Designing an antibody Fv against a DUF5666 domain-containing protein

Charged side chains are comfortable in water, and a binder that covers them must repay the cost of removing that water. This site on a DUF5666 domain-containing protein from Acidobacteriota posed that problem, with glutamates and lysines scattered among nonpolar side chains across helices and loops.

Target sequence: MKKFTGIMLLLALAAAIASAGDSEKSNSQTQTINGYLVDVACARENSTHPEPGFAAKHSKNCLQMAECAQTGYAILTDENKIIKLDKQSNETAKSVIASSDKKDNFKVTATGVLNGDTFSAQSLKLQ

Starting Fv: VH: EVQLQQSGAELVKPGASVKLSCTASGFTSTNFYIHWVKQRPEQGLEWIGRISIDTGITRYDPKFQGKATITADTSSNSAYLQVSSLTSEDTAVYYCARSRLGRLWFDYWGQGTSVTVSS VL: DIQMTQTTSSLSASLGDRVTISCRASQDINDYLNWYQQKPDGTVKLLIYYADYLKSGVPSRFSGSGSGTDYSLTISNLEQEDVATYFCQQSDSNDLTFGGGTKLEIK

Backbone model:
């Protein structure tokens, strides 16, 4: 039977030094993205067959078509990047669309965290 | 290039049904709608409904619910219109037309199929 | 249903004329207005979508204009091949409707 319990104090000091580096783990920081709210299906169709003014003219009616809405929503940025929303953020997007009087031009500012290729919006607001 | 080819003219009796076909060719994409449009002699155009080729989701003008049935076969890029309980009011040219997914303007049209209901 | 009205059912014009075909919606359709050409043989083609966007391959003598409830198709420098019936169609609603058509003839 070995009793090596007398070294705990020195290890605690080493752990304190290691804690000073944890601030660098903020890679999952809140980001702000700007762009147009689009459904994933129509965004994919446009990437293969581009349409003039696609994002700005993507109407509320199109966003709410069943075959479009069931694919979820994304934010199409000015750099033509398609950023998909997560499940909860899709429900927020549905509410933003439904409560708006806009017919098209669904420009949004979203604040949240990007998890892989999916954005978890803490805020999603029409500009 | 997209091309819509419709089935040939139909002569049918009152009370029967007719099934018309529309085949899209030129692309392998299934990401579009096929719409059906009715034109009676010397009259304008009436939208019947649409189907998403990829999902099979349909929408009908309320006037055609129960009268028209739209179906699709994704593997052949084809859509079908069945019109039931035919009367003289159903004598028309029936067009199929395409729109891209999420769009409701018809960028390609079939040649039309003449249906004559003769008593 | 959104009612689409083309009050002029037919018109005659001379080669080289500028003609304007009108279309009125029963409510604001937010520029979701499309124009089609139906040739005498029954062939139908898209000319204009979203009020004023010319479909690729359509001659530039065709143009669309308007907003709200009132829209127009203009054909400048009329040619023999423009003999057709012209239909407007709204796409603001999921229940699509057409105008009654305007038949254009060359005199």
């Amino acid at each position: 039977m070995k009793k090596f319990t007398g070294i705990m104090l020195l290890l605690a000091l080493a752990a304190a030094i290691a804690s000073a580096g944890d601030s660098e783990k903020s890679n999952s920081q809140t980001q702000t993205i700007n762009g147009y709210l689009v459904d994933v299906a129509c965004a994919r169709e446009n990437s293969t067959h581009p349409e003039p003014g696609f994002a700005a003219k993507h109407s509320k009616n199109c966003l709410q078509m069943a075959e479009c809405a069931q694919t979820g929503y994304a934010i199409l940025t000015d750099e033509n990047k398609i950023i998909k929303l997560d499940k909860q953020s899709n429900e927020t997007a549905k509410s933003v669309i439904a409560s708006s009087d806009k017919k098209d031009n669904f420009k949004v500012t979203a604040t949240g965290v990007l998890n892989g290729d999916t954005f978890s919006a803490q805020s999603l607001k029409l500009q | 290039e997209v091309q819509l080819q419709q089935s040939g003219a139909e002569l049918v009796k009152p009370g029967a049904s007719v099934k018309l076909s529309c085949t899209a060719s030129g692309f392998t994409s299934t990401n579009f709608y096929i719409h059906w449009v009715k034109q009676r002699p010397e009259q304008g155009l009436e939208w019947i409904g649409r189907i998403s080729i990829d999902t099979g989701i349909t929408r009908y003008d309320p006037k055609f619910q129960g009268k028209a049935t739209i179906t699709a076969d994704t593997s052949s890029n084809s859509a079908y219109l069945q019109v039931s309980s035919l009367t003289s009011e159903d004598t028309a040219v029936y067009y199929c037309a395409r729109s891209r997914l999420g769009r409701l303007w018809f960028d390609y049209w079939g040649q039309g199929t003449s249906v004559t209901v003769s008593s | 249903d959104i009612q689409m009205t083309q009050t002029t059912s037919s018109l005659s014009a001379s080669l080289g004329d500028r003609v304007t075909i009108s279309c009125r919606a029963s409510q604001d359709i937010n520029d979701y207005l499309n124009w089609y050409q139906q040739k005498p043989d029954g062939t139908v083609k898209l000319l204009i979508y979203y009020a004023d966007y010319l479909k690729s391959g359509v001659p530039s003598r065709f143009s669309g204009s308007g907003s709200g409830t009132d829209y127009s198709l203009t054909i400048s420098n009329l040619e023999q091949e423009d003999v057709a019936t012209y239909f407007c169609q709204q796409s603001d609603s999921n229940d699509l409707t057409f105008g009654g058509g305007t038949k254009l003839e060359i005199k």

Every structure and effect on binding described here was computed, not measured. Residues are numbered sequentially along each chain, not by an antibody scheme. Each step made one edit to the baseline, meaning the best design so far.

Step 1. Checked in silico, heavy-chain p.Arg100Lys looked like a wash, and the baseline stayed. In CDR-H3, the arginine had formed salt bridges with target Glu45 and Glu51, rested against target His49 and hydrogen-bonded to its backbone. Lysine lost both bridges but kept the backbone bond and lay against Glu45, while light-chain Tyr32 lost its packing with target Asp104. A long, positive side chain apparently sufficed without those particular ion pairs.

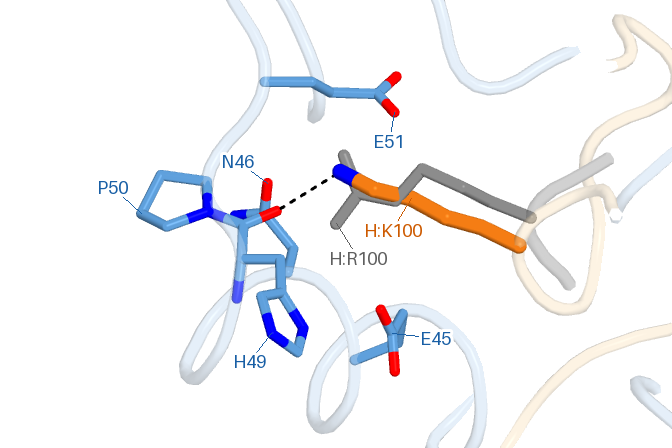
Heavy-chain p.Arg100Lys, with the old side chain in gray, the new one in orange and target residues, including Glu45, His49 and Glu51, in blue. In every panel, a dashed line is a polar contact in that particular model; a bond that most other predictions lack is treated as absent in the text.

Step 2. The binder bearing heavy-chain p.Arg100Thr was predicted to stick to the target far worse than the baseline. It could not be placed reliably, so its contacts were unknown. Short, neutral threonine probably could neither reach the target His49 backbone nor complement the nearby glutamates.

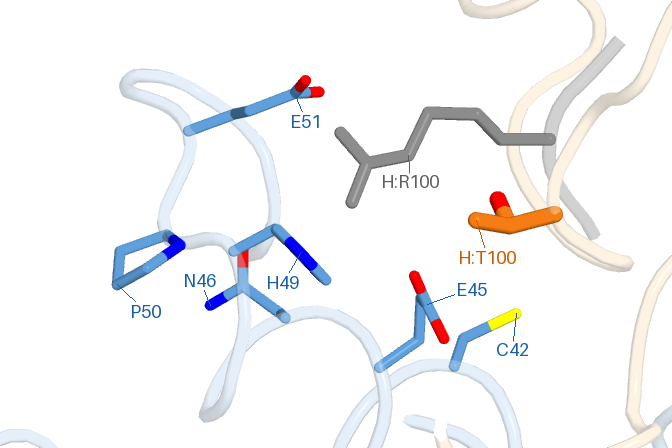
Heavy-chain p.Arg100Thr beside target Glu45, His49 and Glu51.

Step 3. The predicted effect of heavy-chain p.Ile57Pro on affinity was strongly detrimental. This CDR-H2 isoleucine had rested on target Ala66 and Glu67, and the variant gave no trustworthy complex. Proline restricts the backbone and lacks an amide hydrogen, so it may have distorted the loop as well as removing nonpolar surface.

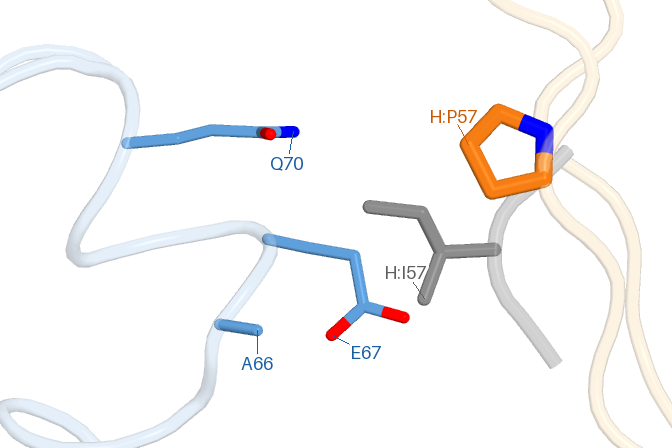
Heavy-chain p.Ile57Pro near target Ala66, Glu67 and Gln70.

Step 4. Relative to the baseline, light-chain p.Tyr32Leu greatly weakened the modelled association. The CDR-L1 tyrosine had lain against target Ser59 and Asp104 and hydrogen-bonded to the latter. No dependable binding geometry emerged with leucine. It lacks both the flat ring and the hydroxyl, and this step alone could not separate the two losses.

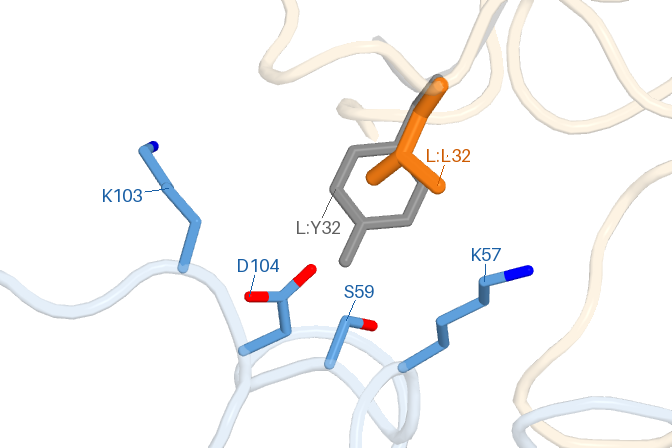
Light-chain p.Tyr32Leu, laid onto the earlier design's pose, with target Lys57, Ser59, Lys103 and Asp104.

Step 5. In silico, heavy-chain p.Arg100Leu looked like a downgrade. The variant's placement was too uncertain to show what replaced arginine's contacts with target Glu45, His49 and Glu51. Leucine's side chain offers bulk without charge or a hydrogen-bond donor, which likely suited this acidic patch poorly.

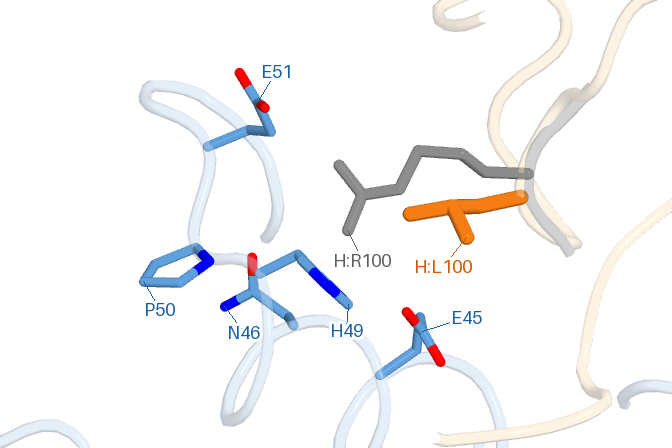
Heavy-chain p.Arg100Leu with target Glu45, His49 and Glu51.

Step 6. The binder bearing heavy-chain p.Arg50Lys was expected to hold the target far less well than the baseline. This CDR-H2 arginine had only grazed target Met65 and Glu67, and the lysine variant had no reliable placement, so the contacts did not explain the loss. Since the charge was conserved, arginine's reach or broad guanidinium group may have mattered.

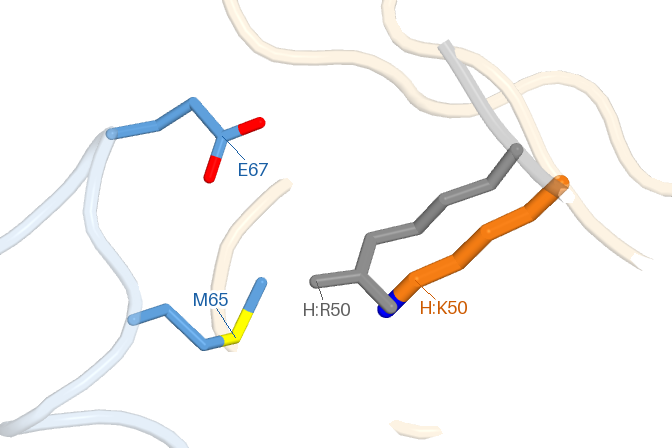
Heavy-chain p.Arg50Lys near target Met65 and Glu67.

Step 7. The computed effect of heavy-chain p.Tyr33Thr on affinity was beneficial, and the edit entered the baseline. The CDR-H1 tyrosine had pressed against target Met65 and Glu67 and hydrogen-bonded to Glu67, whereas threonine made no lasting target contact. Light-chain Tyr32 also lost its packing with target Asp104. These losses did not explain the gain. In the new baseline, however, heavy-chain Arg50 formed a salt bridge with Glu67, suggesting that removing the ring made room for a better partner.

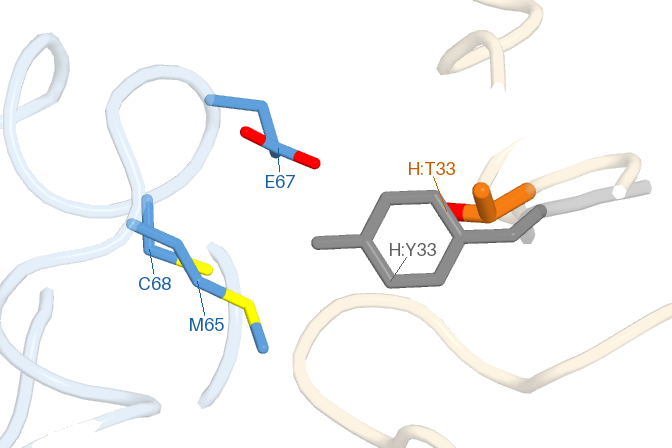
Heavy-chain p.Tyr33Thr with target Met65, Glu67 and Cys68.

Step 8. Relative to this baseline, heavy-chain p.Arg50Tyr weakened the predicted association. The salt bridge to target Glu67 gave way to glancing contact with Glu67 and Met65. Several contacts shifted elsewhere: heavy-chain Arg100 gained packing with target Glu45, for example, while heavy-chain Ser52 and Leu104 lost theirs with Glu67 and Met65, respectively. A neutral ring seemed a poor substitute for arginine beside a carboxylate.

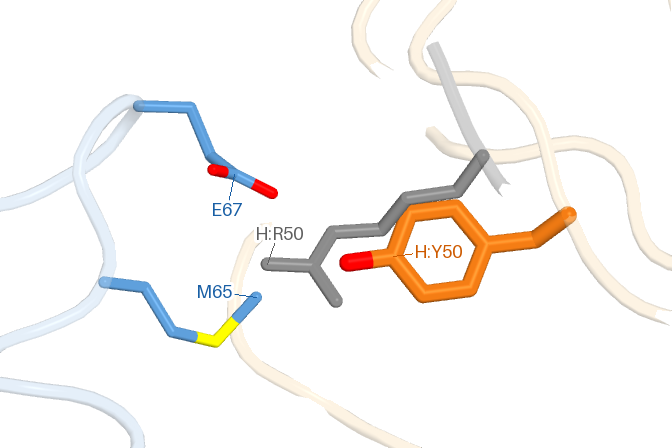
Heavy-chain p.Arg50Tyr beside target Met65 and Glu67.

Step 9. Checked computationally, heavy-chain p.Ser29Arg looked like an even trade and was not kept. The CDR-H1 serine had only brushed target Glu45 and His49. Arginine settled against His49, but heavy-chain Thr28 lost its hydrogen bond to that residue and heavy-chain Leu101 lost its packing with target Cys42. The gain and losses plausibly cancelled.

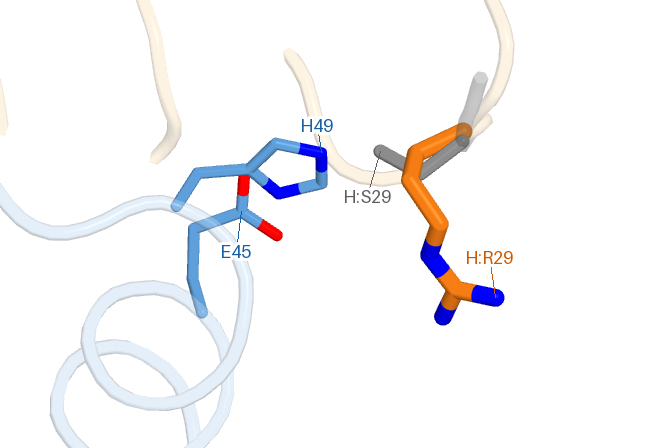
Heavy-chain p.Ser29Arg near target Glu45 and His49.

Step 10. The binder bearing heavy-chain p.Leu104Tyr was predicted to stick far worse than the baseline. Both side chains met target Met65 from CDR-H3, but their neighbours changed. Heavy-chain Arg50 lost its salt bridge to target Glu67, heavy-chain Ser52 traded packing on Glu67 for a hydrogen bond, and heavy-chain Leu101 came away from target Ala41. The larger ring may have crowded this region, spoiling other contacts while preserving its own.

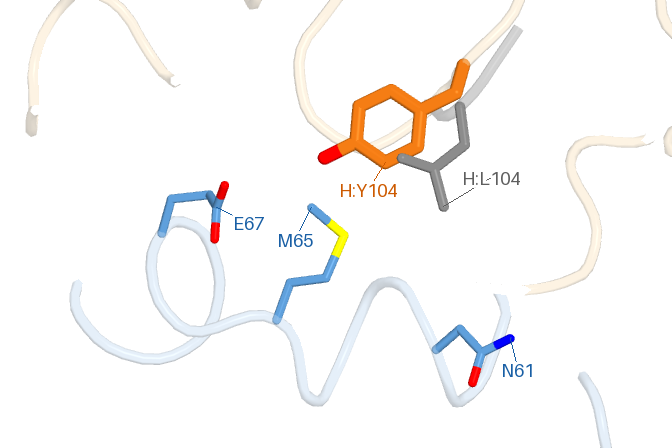
Heavy-chain p.Leu104Tyr with target Asn61, Met65 and Glu67.

Step 11. The expected effect of heavy-chain p.Trp105Tyr on affinity was beneficial, and the edit joined heavy-chain p.Tyr33Thr in the baseline. The CDR-H3 tryptophan had been only skimming target Glu51, whereas tyrosine hydrogen-bonded to it. Heavy-chain Arg103 gained a salt bridge with target Glu45 and a hydrogen bond to target Asn46, and heavy-chain Arg100 gained packing with Glu45. Hydrogen bonds from other binder residues to target His49, Lys57 and His58 were lost. A hydroxyl well placed for the carboxylate, together with the resettled arginines, probably outweighed that cost.

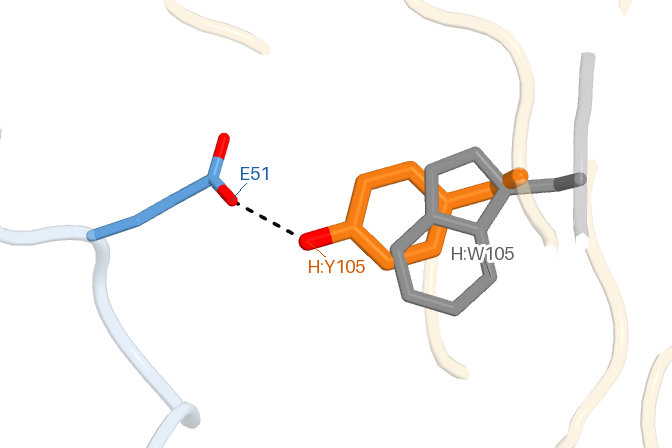
Heavy-chain p.Trp105Tyr beside target Glu51.

Step 12. Relative to the updated baseline, heavy-chain p.Arg100Ser sharply weakened the computed association. Arginine had paired with target Glu45 and Glu51 and hydrogen-bonded to the backbones of Glu45 and His49. Serine touched and hydrogen-bonded to Glu45 alone, and heavy-chain Arg103 lost its salt bridge there. A small polar group apparently could not span the patch.

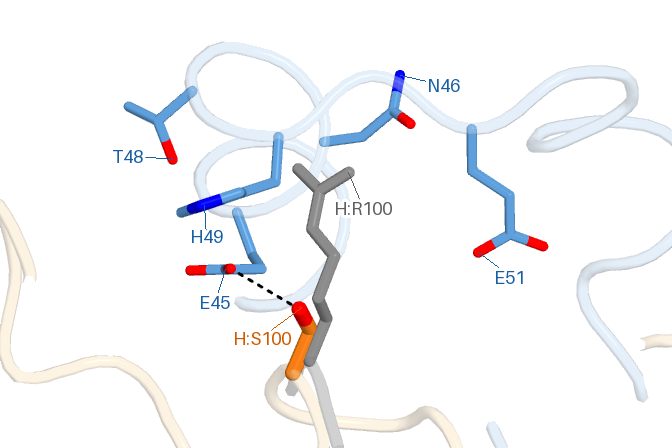
Heavy-chain p.Arg100Ser with target Glu45, His49 and Glu51.

Step 13. Examined in silico, light-chain p.Tyr50Met looked like a downgrade. Either side chain at this CDR-L2 position lay against target Lys57. Light-chain Asp31 gained a salt bridge to that lysine, but light-chain Asn30 lost its backbone hydrogen bond to it and light-chain Tyr32 lost its packing there. The rigid ring may have positioned the lysine better than flexible methionine did.

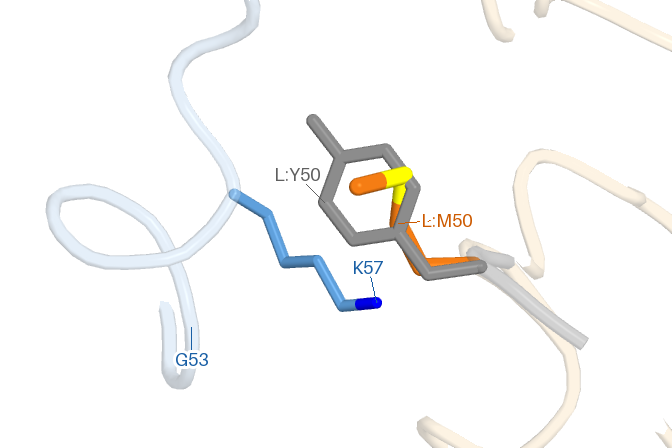
Light-chain p.Tyr50Met near target Gly53 and Lys57.

Step 14. The binder bearing heavy-chain p.Arg100Thr, now on the updated background, was again predicted to stick far worse than the baseline. Threonine kept only packing with target Glu45, giving up target His49 and Glu51. Heavy-chain Arg103 lost its bridge to Glu45, and heavy-chain Leu101 lost its packing with target Ala41. New hydrogen bonds from heavy-chain Ser29 to Glu45 and heavy-chain Asn31 to the Ala41 backbone evidently did not make up for the missing length and charge.

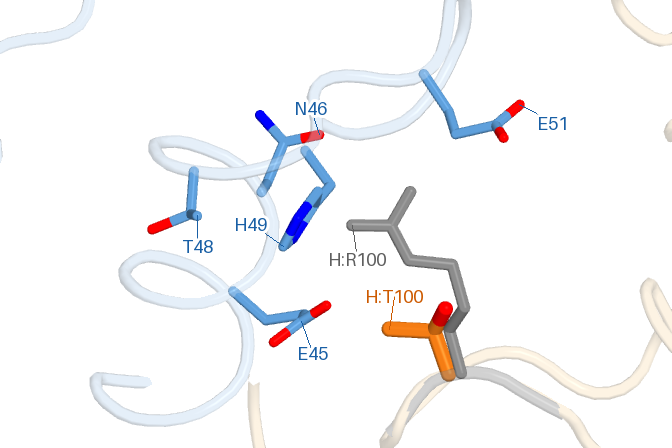
Heavy-chain p.Arg100Thr among target Glu45, Thr48, His49 and Glu51.

Step 15. Essentially no effect on affinity was expected from light-chain p.Tyr32Phe, and the baseline kept tyrosine. Phenylalanine still lay against target Lys57, Ser59 and Asp104 but lost the hydrogen bonds to Asp104 and the Lys57 backbone. Set beside the leucine result, this suggested that the ring mattered more than the hydroxyl, whose bonds may only have repaid the cost of leaving water.

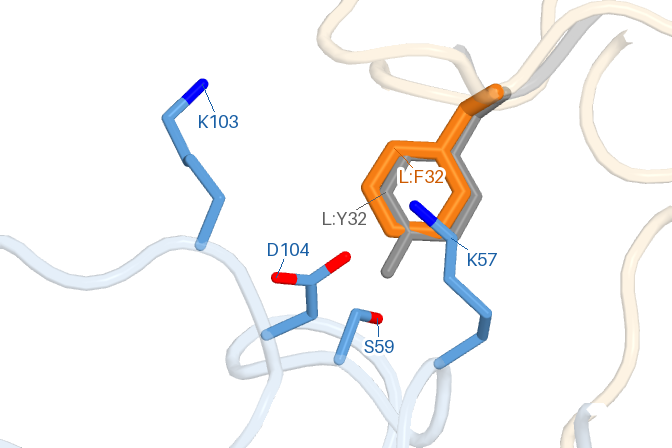
Light-chain p.Tyr32Phe with target Lys57, Ser59 and Asp104.

The best design overall carried heavy-chain p.Tyr33Thr/p.Trp105Tyr. It was predicted to bind far better than the starting Fv, with a confidently modelled interface.

Final Fv: VH: EVQLQQSGAELVKPGASVKLSCTASGFTSTNFTIHWVKQRPEQGLEWIGRISIDTGITRYDPKFQGKATITADTSSNSAYLQVSSLTSEDTAVYYCARSRLGRLYFDYWGQGTSVTVSS VL: DIQMTQTTSSLSASLGDRVTISCRASQDINDYLNWYQQKPDGTVKLLIYYADYLKSGVPSRFSGSGSGTDYSLTISNLEQEDVATYFCQQSDSNDLTFGGGTKLEIK

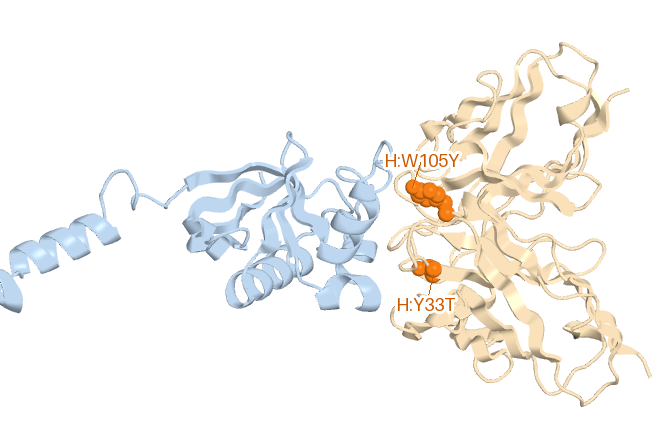
The whole final complex, with the target in pale blue, the binder in pale orange and the side chains that differ from the start as orange spheres.

For this target, the predictions favored positive charge and hydrogen-bond donors facing target Glu45 and Glu51. That meant a long, positive side chain at heavy-chain position 100, never a short or purely nonpolar one, and tyrosine over tryptophan at heavy-chain 105. Heavy-chain Leu101 and Arg103 also contacted this region but were not varied. Around target Met65 to Glu67, they favored heavy-chain Arg50, Ile57 and Leu104, with the smaller threonine at heavy-chain 33. Lysine or tyrosine at 50, proline at 57 and tyrosine at 104 were the heavy-chain changes to avoid there. Near target Lys57, they favored aromatic rings over aliphatic side chains at light-chain 32 and 50, with the hydroxyl at 32 optional.